Biochemist: A proline on the target, flanked by an isoleucine and a leucine, offers a binder an exposed nonpolar patch. The target is a metal-binding protein from Gammaproteobacteria, possibly just one domain of it, and the design is a 74-residue minibinder.

The target sequence is: MKKHVLALGLVATFGLNGQLQADDGLKDIHVYKSPTCGCCTDWVDHLKENGFKVEVTETNNLNPIKIDAGLTPSLASCHTAFVGDYVIEGHVPANDIHRLIAEAPKAKGLSVPGMPAGSPGMEVGGRKDHYQVLMFNDSGQTKVFAEHN

The starting binder is: PSEKELEEEFALMQSMNQISAGADKLSEEELREAYRELMKEVEDSGLPEYAEEYREEFSREFPHILERARERNQ

Here is the predicted structure of the unmutated complex.
């Protein structure tokens, strides 16, 4: 009769290991963009290729979203996204978003202001601008989180 | 900045961002017309402290927008 108890211990070990299949490893991000923004769509594709599960809401009314997110006009770009409690503004490289999530700093989010040539989704014509990924907070302060090109 | 000034700055930046995004679908003439209207709005805005910076930024970026539009038409 006690020999059947050893089999139950084996079942518990195997059952727990099988649950690893439930996590697809993708991070959720929600993107707000205008319906007609081609570079925004290309940035969304960049995210999907780099470990994100992307939900898109198309709207032409982005400014209330940016204001509510604590963005200033100097930080603004063509689209606004959210990953957890973080704001992701503009053409931020996916690797910088992954680093933000991993480091989990006290910040409002990241911004790449405008649409720098050569940033993800802006790879037209071969031109590459030097650009910064800025981390911003609720006080309007920024600091450089990453530099590219 | 007041709430009204902030909304005006966002409106200018949104217009410029829409012109930049429009290089994929608008004609060069449509882009030039939209740009002229934006630059007039910068001149006429209630934002004298920022007008120089917006004018400089937008005039720097617009030739590259036209370049993208021409490449699309090729």
């Amino acid at each position: 009769m006690k020999k059947h108890v050893l089999a139950l211990g084996l079942v518990a070990t195997f059952g727990l290991n099988g649950q690893l299949q439930a996590d697809d490893g993708l991070k959720d991000i929600h993107v707000y963009k205008s319906p007609t923004c081609g570079c925004c769509t290309d940035w969304v594709d960049h995210l999907k290729e780099n470990g994100f599960k992307v939900e898109v809401t198309e709207t032409n009314n982005l400014n209330p979203i940016k204001i509510d997110a604590g963005l200033t006009p100097s930080l603004a770009s063509c689209h606004t996204a959210f990953v957890g409690d973080y704001v992701i503004e503009g053409h931020v490289p996916a690797n910088d978003i992954h680093r933000l999530i991993a480091e989990a700093p006290k910040a409002k989010g990241l911004s790449v202001p405008g649409m720098p040539a050569g940033s993800p989704g802006m790879e037209v014509g071969g031109r590459k601008d030097h650009y910064q990924v800025l981390m911003f907070n609720d006080s309007g302060q920024t600091k450089v989180f990453a530099e590219h090109n | 900045p007041s709430e009204k000034e902030l909304e005006e700055e966002f409106a200018l930046m949104q217009s410029m961002n829409q012109i930049s995004a429009g290089a994929d679908k608008l004609s060069e003439e449509e882009l030039r017309e939209a740009y002229r209207e934006l630059m007039k709005e910068v001149e006429d805005s209630g934002l004298p402290e920022y007008a120089e910076e917006y004018r400089e930024e937008f005039s720097r970026e617009f030739p590259h927008i036209l370049e993208r539009a021409r490449e699309r038409n090729q």

How do they fit together?

Structural biologist: All the structures and binding outcomes here are computed, with no experiment behind them. The binder's first helix runs past that proline, Pro73, and on toward the target's Ser77 and Met115. Its third helix meets the target's Met122, Val124 and Arg127. Each variant is compared with the baseline, the best design so far.

Biochemist: What does H64K do, in the third helix?

Structural biologist: It leaves predicted binding about the same, so the baseline stays. The binder's His64 hydrogen-bonds to the target's Arg127. Lysine still lies against Arg127, but trades that bond for a nearby like charge, apparently at little cost.

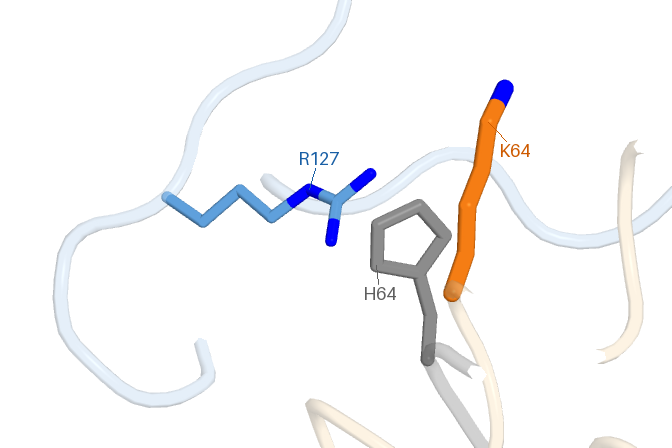
H64K beside the target's Arg127, with the old side chain gray, the new one orange and target residues blue. Here and below, any dashes link polar atoms that lie close in one sampled model; some don't hold up in repeat predictions, and the text doesn't count them.

Biochemist: And F10S with Q14L, in the first helix?

Structural biologist: The pair is predicted to diminish binding and is dropped. The binder's Phe10 nestles among the target's Asn63, Lys66, Ile67, Leu71, Thr72 and Pro73, while its Gln14 hydrogen-bonds to Asn63. Serine is too small to replace the ring, and leucine's side chain cannot hydrogen-bond. Either could matter, and the variant has no reliable pose to inspect.

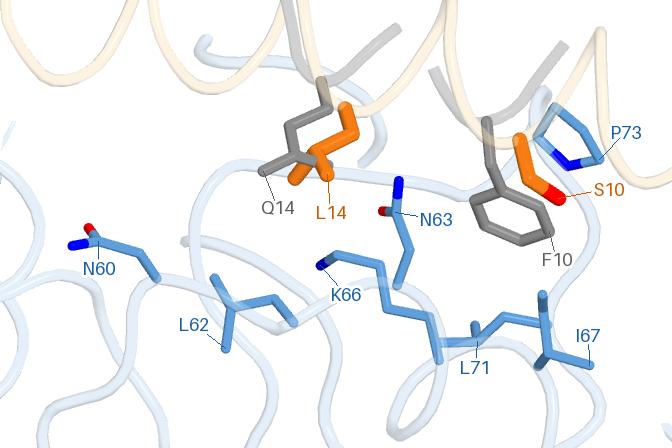
F10S and Q14L laid onto the earlier design's pose, near the target's Asn63, Ile67 and Pro73.

Biochemist: What about A11S with M13E?

Structural biologist: These are also predicted to diminish binding, so neither is kept. The binder's Ala11 only grazes the target's Asn63, whereas its Met13 rests on Pro73. A charge against that nonpolar ring may be unfavorable, but the variant's placement is uncertain and the edits aren't separated.

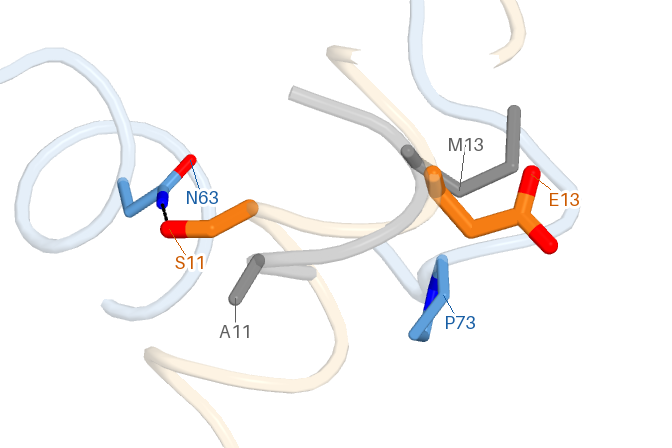
M13E and A11S with the target's Asn63 and Pro73.

Biochemist: Suppose F10Q is combined with A21V?

Structural biologist: The combination is predicted to diminish binding, and the baseline holds. Glutamine puts a polar amide where the binder's Phe10 was, and valine adds bulk where its Ala21 meets the target's Cys37. Losing the ring is a plausible cause, though without a dependable pose or separate edits, valine can't be cleared.

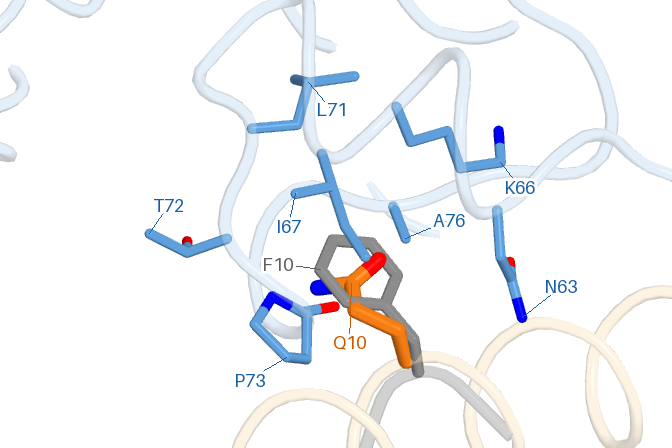
F10Q laid onto the earlier design's pose, near the target's Ile67, Leu71 and Pro73.

Biochemist: How does N17H fare?

Structural biologist: It is predicted to boost binding, and this variant becomes the baseline. The binder's Asn17 hydrogen-bonds to the backbone of the target's Ser77 and touches Met115. Histidine keeps both contacts, and adds packing and a backbone hydrogen bond at Ala76. Its flat ring probably covers this loop more fully. The binder's Lys25 stops packing against the target's Thr36, but the net effect is favorable.

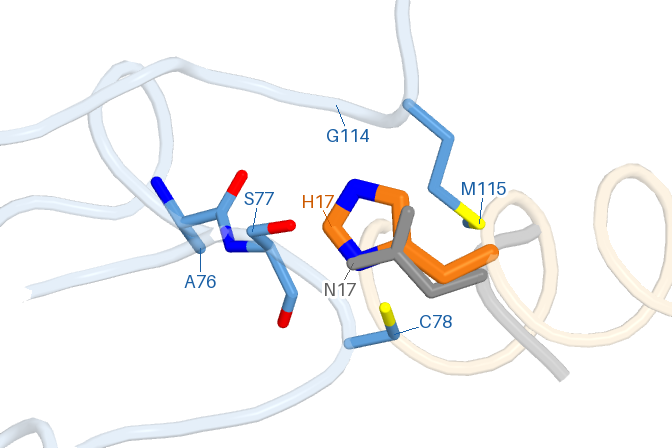
N17H beside the target's Ala76, Ser77 and Met115.

Biochemist: What happens with L6M and F10I?

Structural biologist: They are predicted to diminish binding sharply and are discarded. The binder's Leu6 lies on the target's Ile67 and Pro73, next to its own Phe10. Both replacements are nonpolar, yet no trustworthy pose emerges. Shape may matter as well as hydrophobicity, though I can't divide the blame.

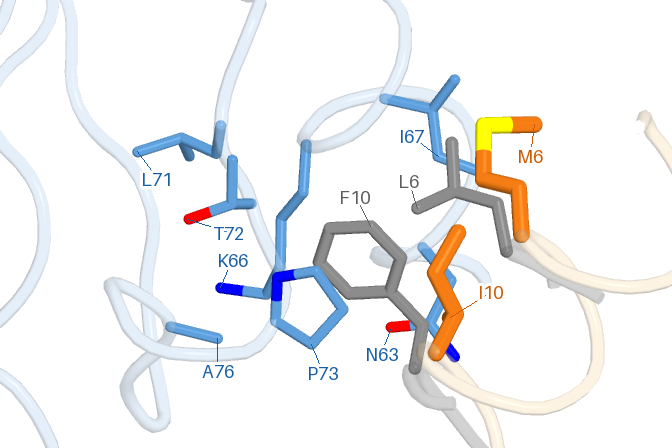
F10I and L6M laid onto the earlier design's pose, near the target's Ile67, Leu71 and Pro73.

Biochemist: And E3R, near the binder's N-terminus?

Structural biologist: It is predicted to diminish binding greatly, so the baseline is unchanged. The binder's Glu3 has no lasting contact with the target, and the arginine variant can't be placed with confidence. The contacts don't explain this loss.

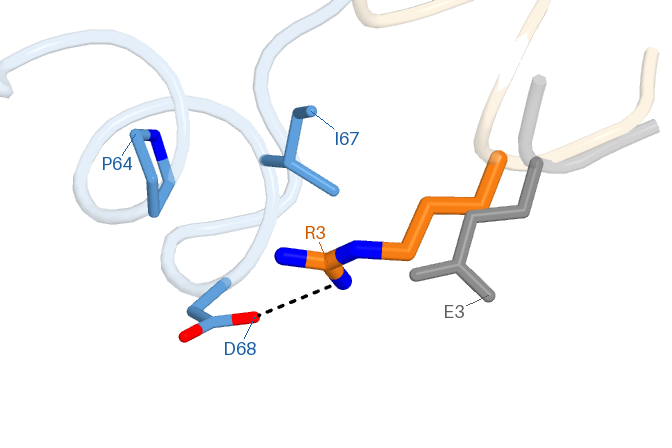
E3R near the target's Pro64, Ile67 and Asp68.

Biochemist: What if E3R comes with R68M?

Structural biologist: Together they are predicted to boost binding, and both enter the baseline. The binder's Arg3 now lies against the target's Ile67 and forms a salt bridge with Asp68. In the binder's third helix, Arg68 touches the target's Met122, while methionine reaches Ala117 as well. An uncharged side chain probably suits that nonpolar surface better. R68M reverses the result of E3R alone, but no variant shows what it does without Arg3.

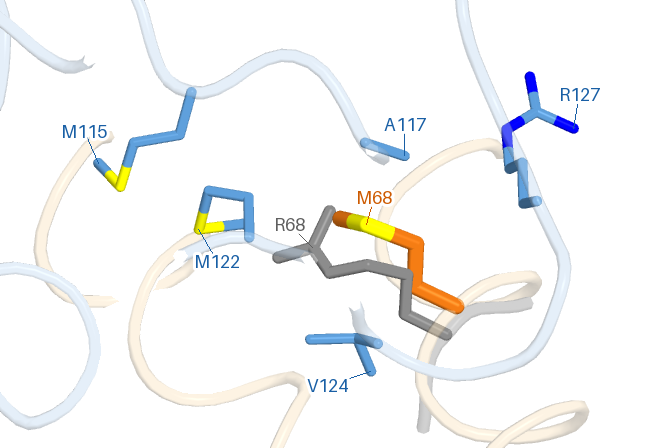
R68M near the target's Ala117, Met122 and Val124.

Biochemist: What does H17F give?

Structural biologist: Predicted binding hardly moves, and histidine stays. Phenylalanine covers the same target residues, Ala76, Ser77, Cys78 and Met115, without the two backbone hydrogen bonds. The binder also loses Phe10's backbone bond to Asn63 and Met13's contact with Pro73. I infer that ring packing can sustain this position without hydrogen bonds.

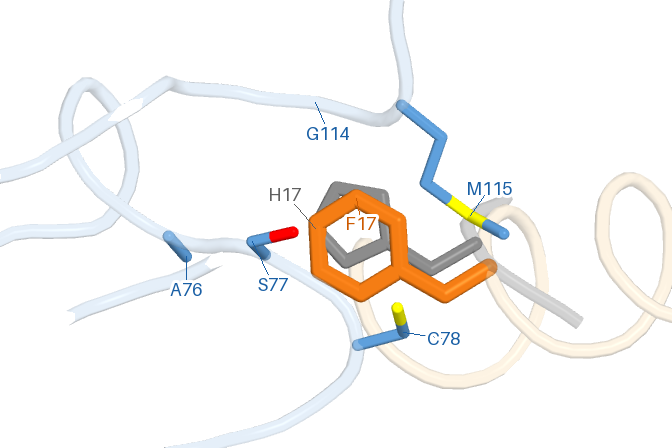
H17F beside the target's Ala76, Ser77, Cys78 and Met115.

Biochemist: And Q14M?

Structural biologist: That edit is predicted to diminish binding heavily and is set aside. In this baseline, the binder's Gln14 hydrogen-bonds to the backbone of the target's Asn60. Methionine gives that up and leans on Lys66 and Ser77. The binder's Phe10 also loses its backbone bond to Asn63, His17 its bond to Ser77, and His64 its packing on Arg127. The amide may help seat the whole helix.

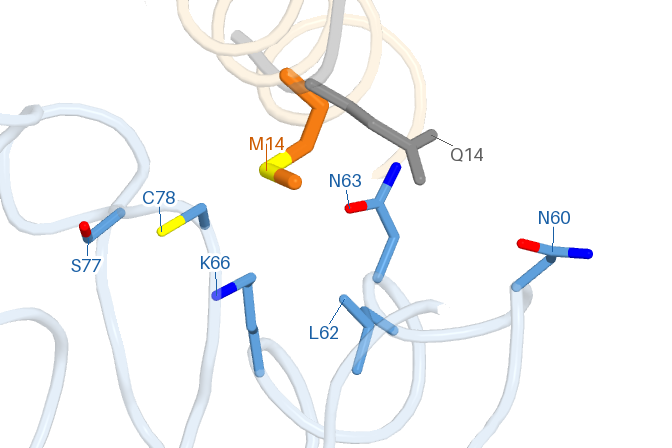
Q14M among the target's Asn60, Asn63, Lys66 and Ser77.

Biochemist: What does H64K do on the present baseline?

Structural biologist: Here it is predicted to boost binding, and it is carried forward. The binder's His64 packs against and hydrogen-bonds to the target's Arg127, whereas lysine only brushes Arg127 and Asp129. Those contacts don't account for the gain. Replacing the binder's nearby Arg68 may have made another positive charge easier to accommodate, but that is conjecture.

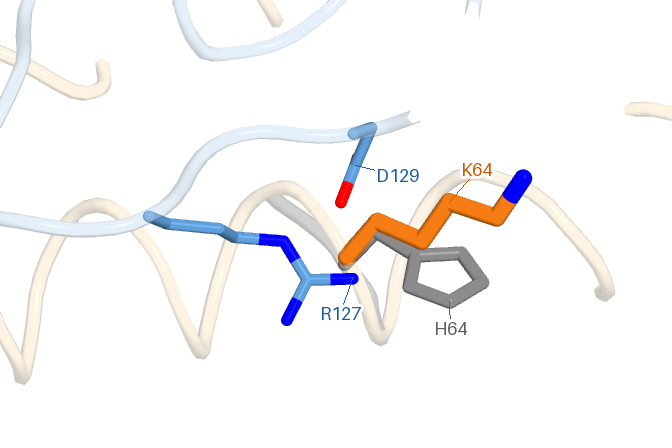
H64K near the target's Arg127 and Asp129.

Biochemist: How about A11D?

Structural biologist: Predicted binding stays level, so alanine remains. Aspartate turns a glancing contact with the target's Asn63 into a hydrogen bond, but the binder's Phe10 loses its backbone bond to the same residue. One bond may simply replace the other.

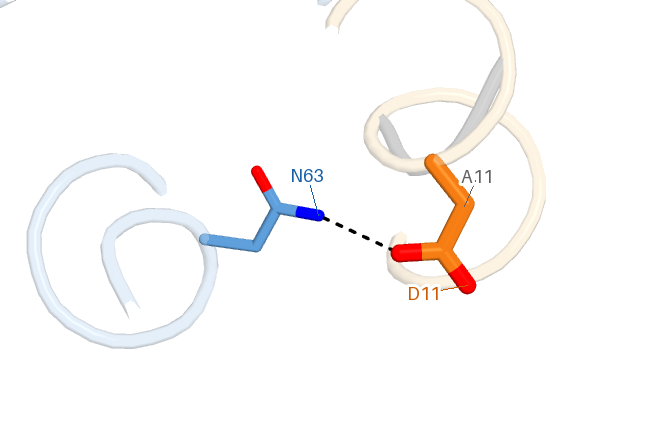
A11D beside the target's Asn63.

Biochemist: And E7S?

Structural biologist: It makes no appreciable difference to predicted binding and isn't adopted. The binder's Glu7 skims the target's Ile67, and serine skims Ile67 and Asn63. Phe10's backbone bond disappears again, which suggests that bond is dispensable.

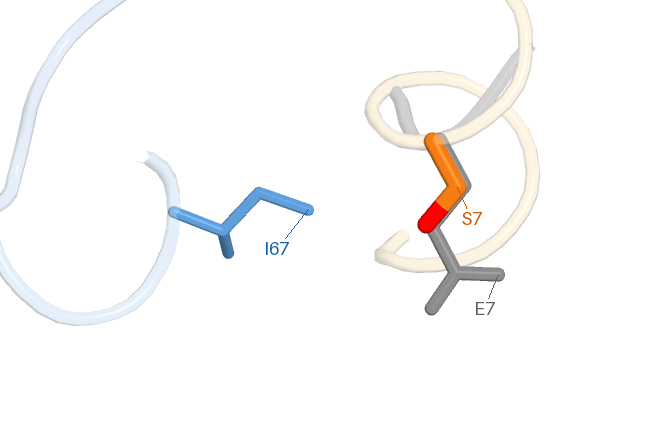
E7S beside the target's Ile67.

Biochemist: What comes of H17L?

Structural biologist: Leucine is predicted to diminish binding, so the baseline keeps histidine. It retains packing on the target's Ala76, Ser77 and Met115, but swaps Cys78 for Gly114 and makes neither hydrogen bond. Elsewhere, the binder's Ala21 gains a contact with Met115 and its Met68 loses one with Val124. Since phenylalanine manages without the bonds, the missing flat ring is the likelier cause.

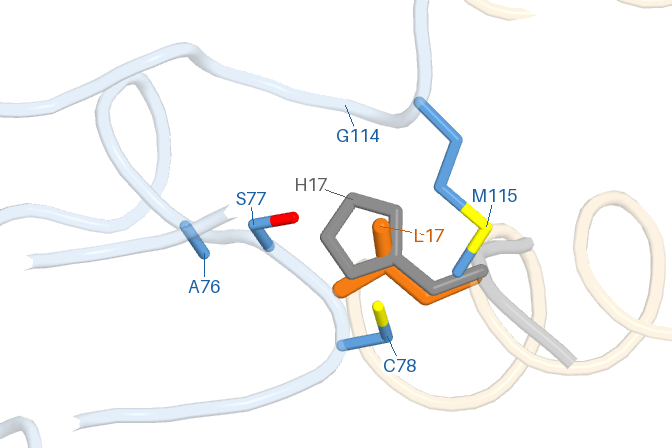
H17L beside the target's Ala76, Ser77, Cys78, Gly114 and Met115.

Biochemist: What about F10W?

Structural biologist: Tryptophan is predicted to diminish binding severely and is rejected. The binder's Phe10 fits among target residues from Asn63 to Ala76, and the larger double ring may not. That is an inference, because the variant has no credible pose.

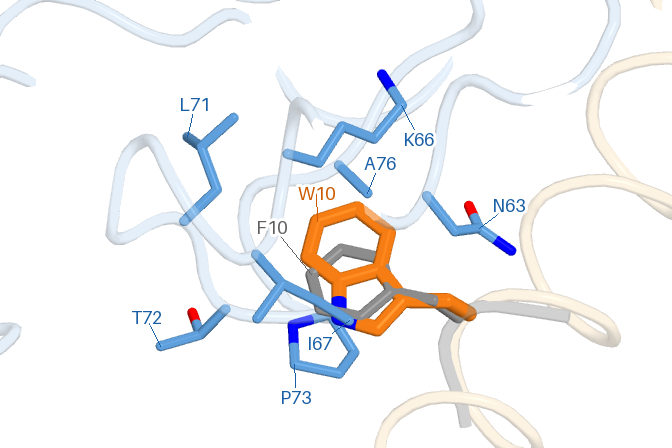
F10W laid onto the earlier design's pose, near the target's Ile67, Leu71, Pro73 and Ala76.

Biochemist: And L6Y with E67L?

Structural biologist: This variant is predicted to diminish binding, leaving the baseline in place. At binder position 6, tyrosine keeps leucine's contact with the target's Pro73 but loses Ile67. At binder position 67, leucine still touches the target's Arg127, without glutamate's complementary charge. The binder also loses Gln14's bond to Asn60, His17's packing on Cys78 and Glu71's bond to the Arg127 backbone. Either edit could be responsible.

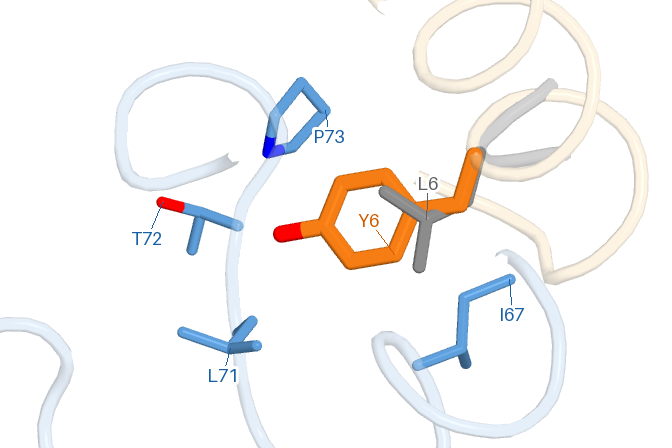
L6Y near the target's Ile67, Leu71, Thr72 and Pro73.

Biochemist: Which design comes out best overall?

Structural biologist: The one carrying E3R, N17H, H64K and R68M. It is predicted to bind far better than the starting design, with a confidently modelled interface.

Its sequence is: PSRKELEEEFALMQSMHQISAGADKLSEEELREAYRELMKEVEDSGLPEYAEEYREEFSREFPKILEMARERNQ

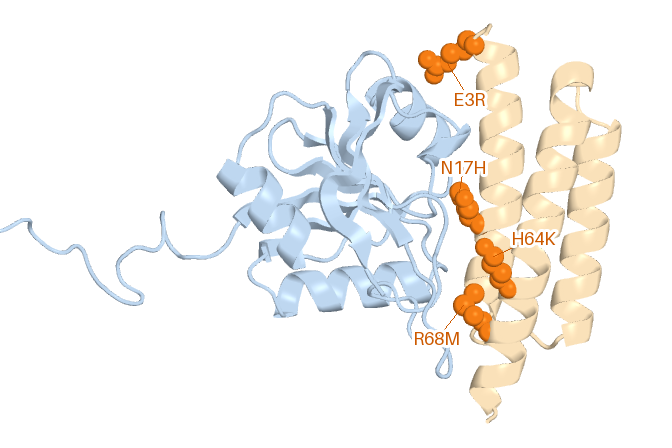
The whole final complex, with the target pale blue, the binder pale orange and the side chains that differ from the start as orange spheres.

Biochemist: So what does this target want from a binder?

Structural biologist: Along the binder's first helix, the predictions favor phenylalanine at position 10, with Leu6 and Met13 completing the nonpolar cover over the target's Ile67 and Pro73. They favor a hydrogen-bonding glutamine at 14, and a flat ring, histidine or phenylalanine, at 17 against the target's Ala76 to Cys78 loop and Met115. Positions 7 and 11 tolerate the small polar replacements tried.

In the binder's third helix, they favor methionine at 68 against the target's Ala117, Met122 and Val124, with Glu67 and Glu71 beside Arg127. The binder's Arg3, which pairs with the target's Asp68, is favored only alongside Met68, and Lys64 helps only in the later background.

The predictions argue against tryptophan at 10, methionine at 14 and leucine at 17. Smaller residues at 10 and a charge at 13 also look risky, though they appear only in paired edits.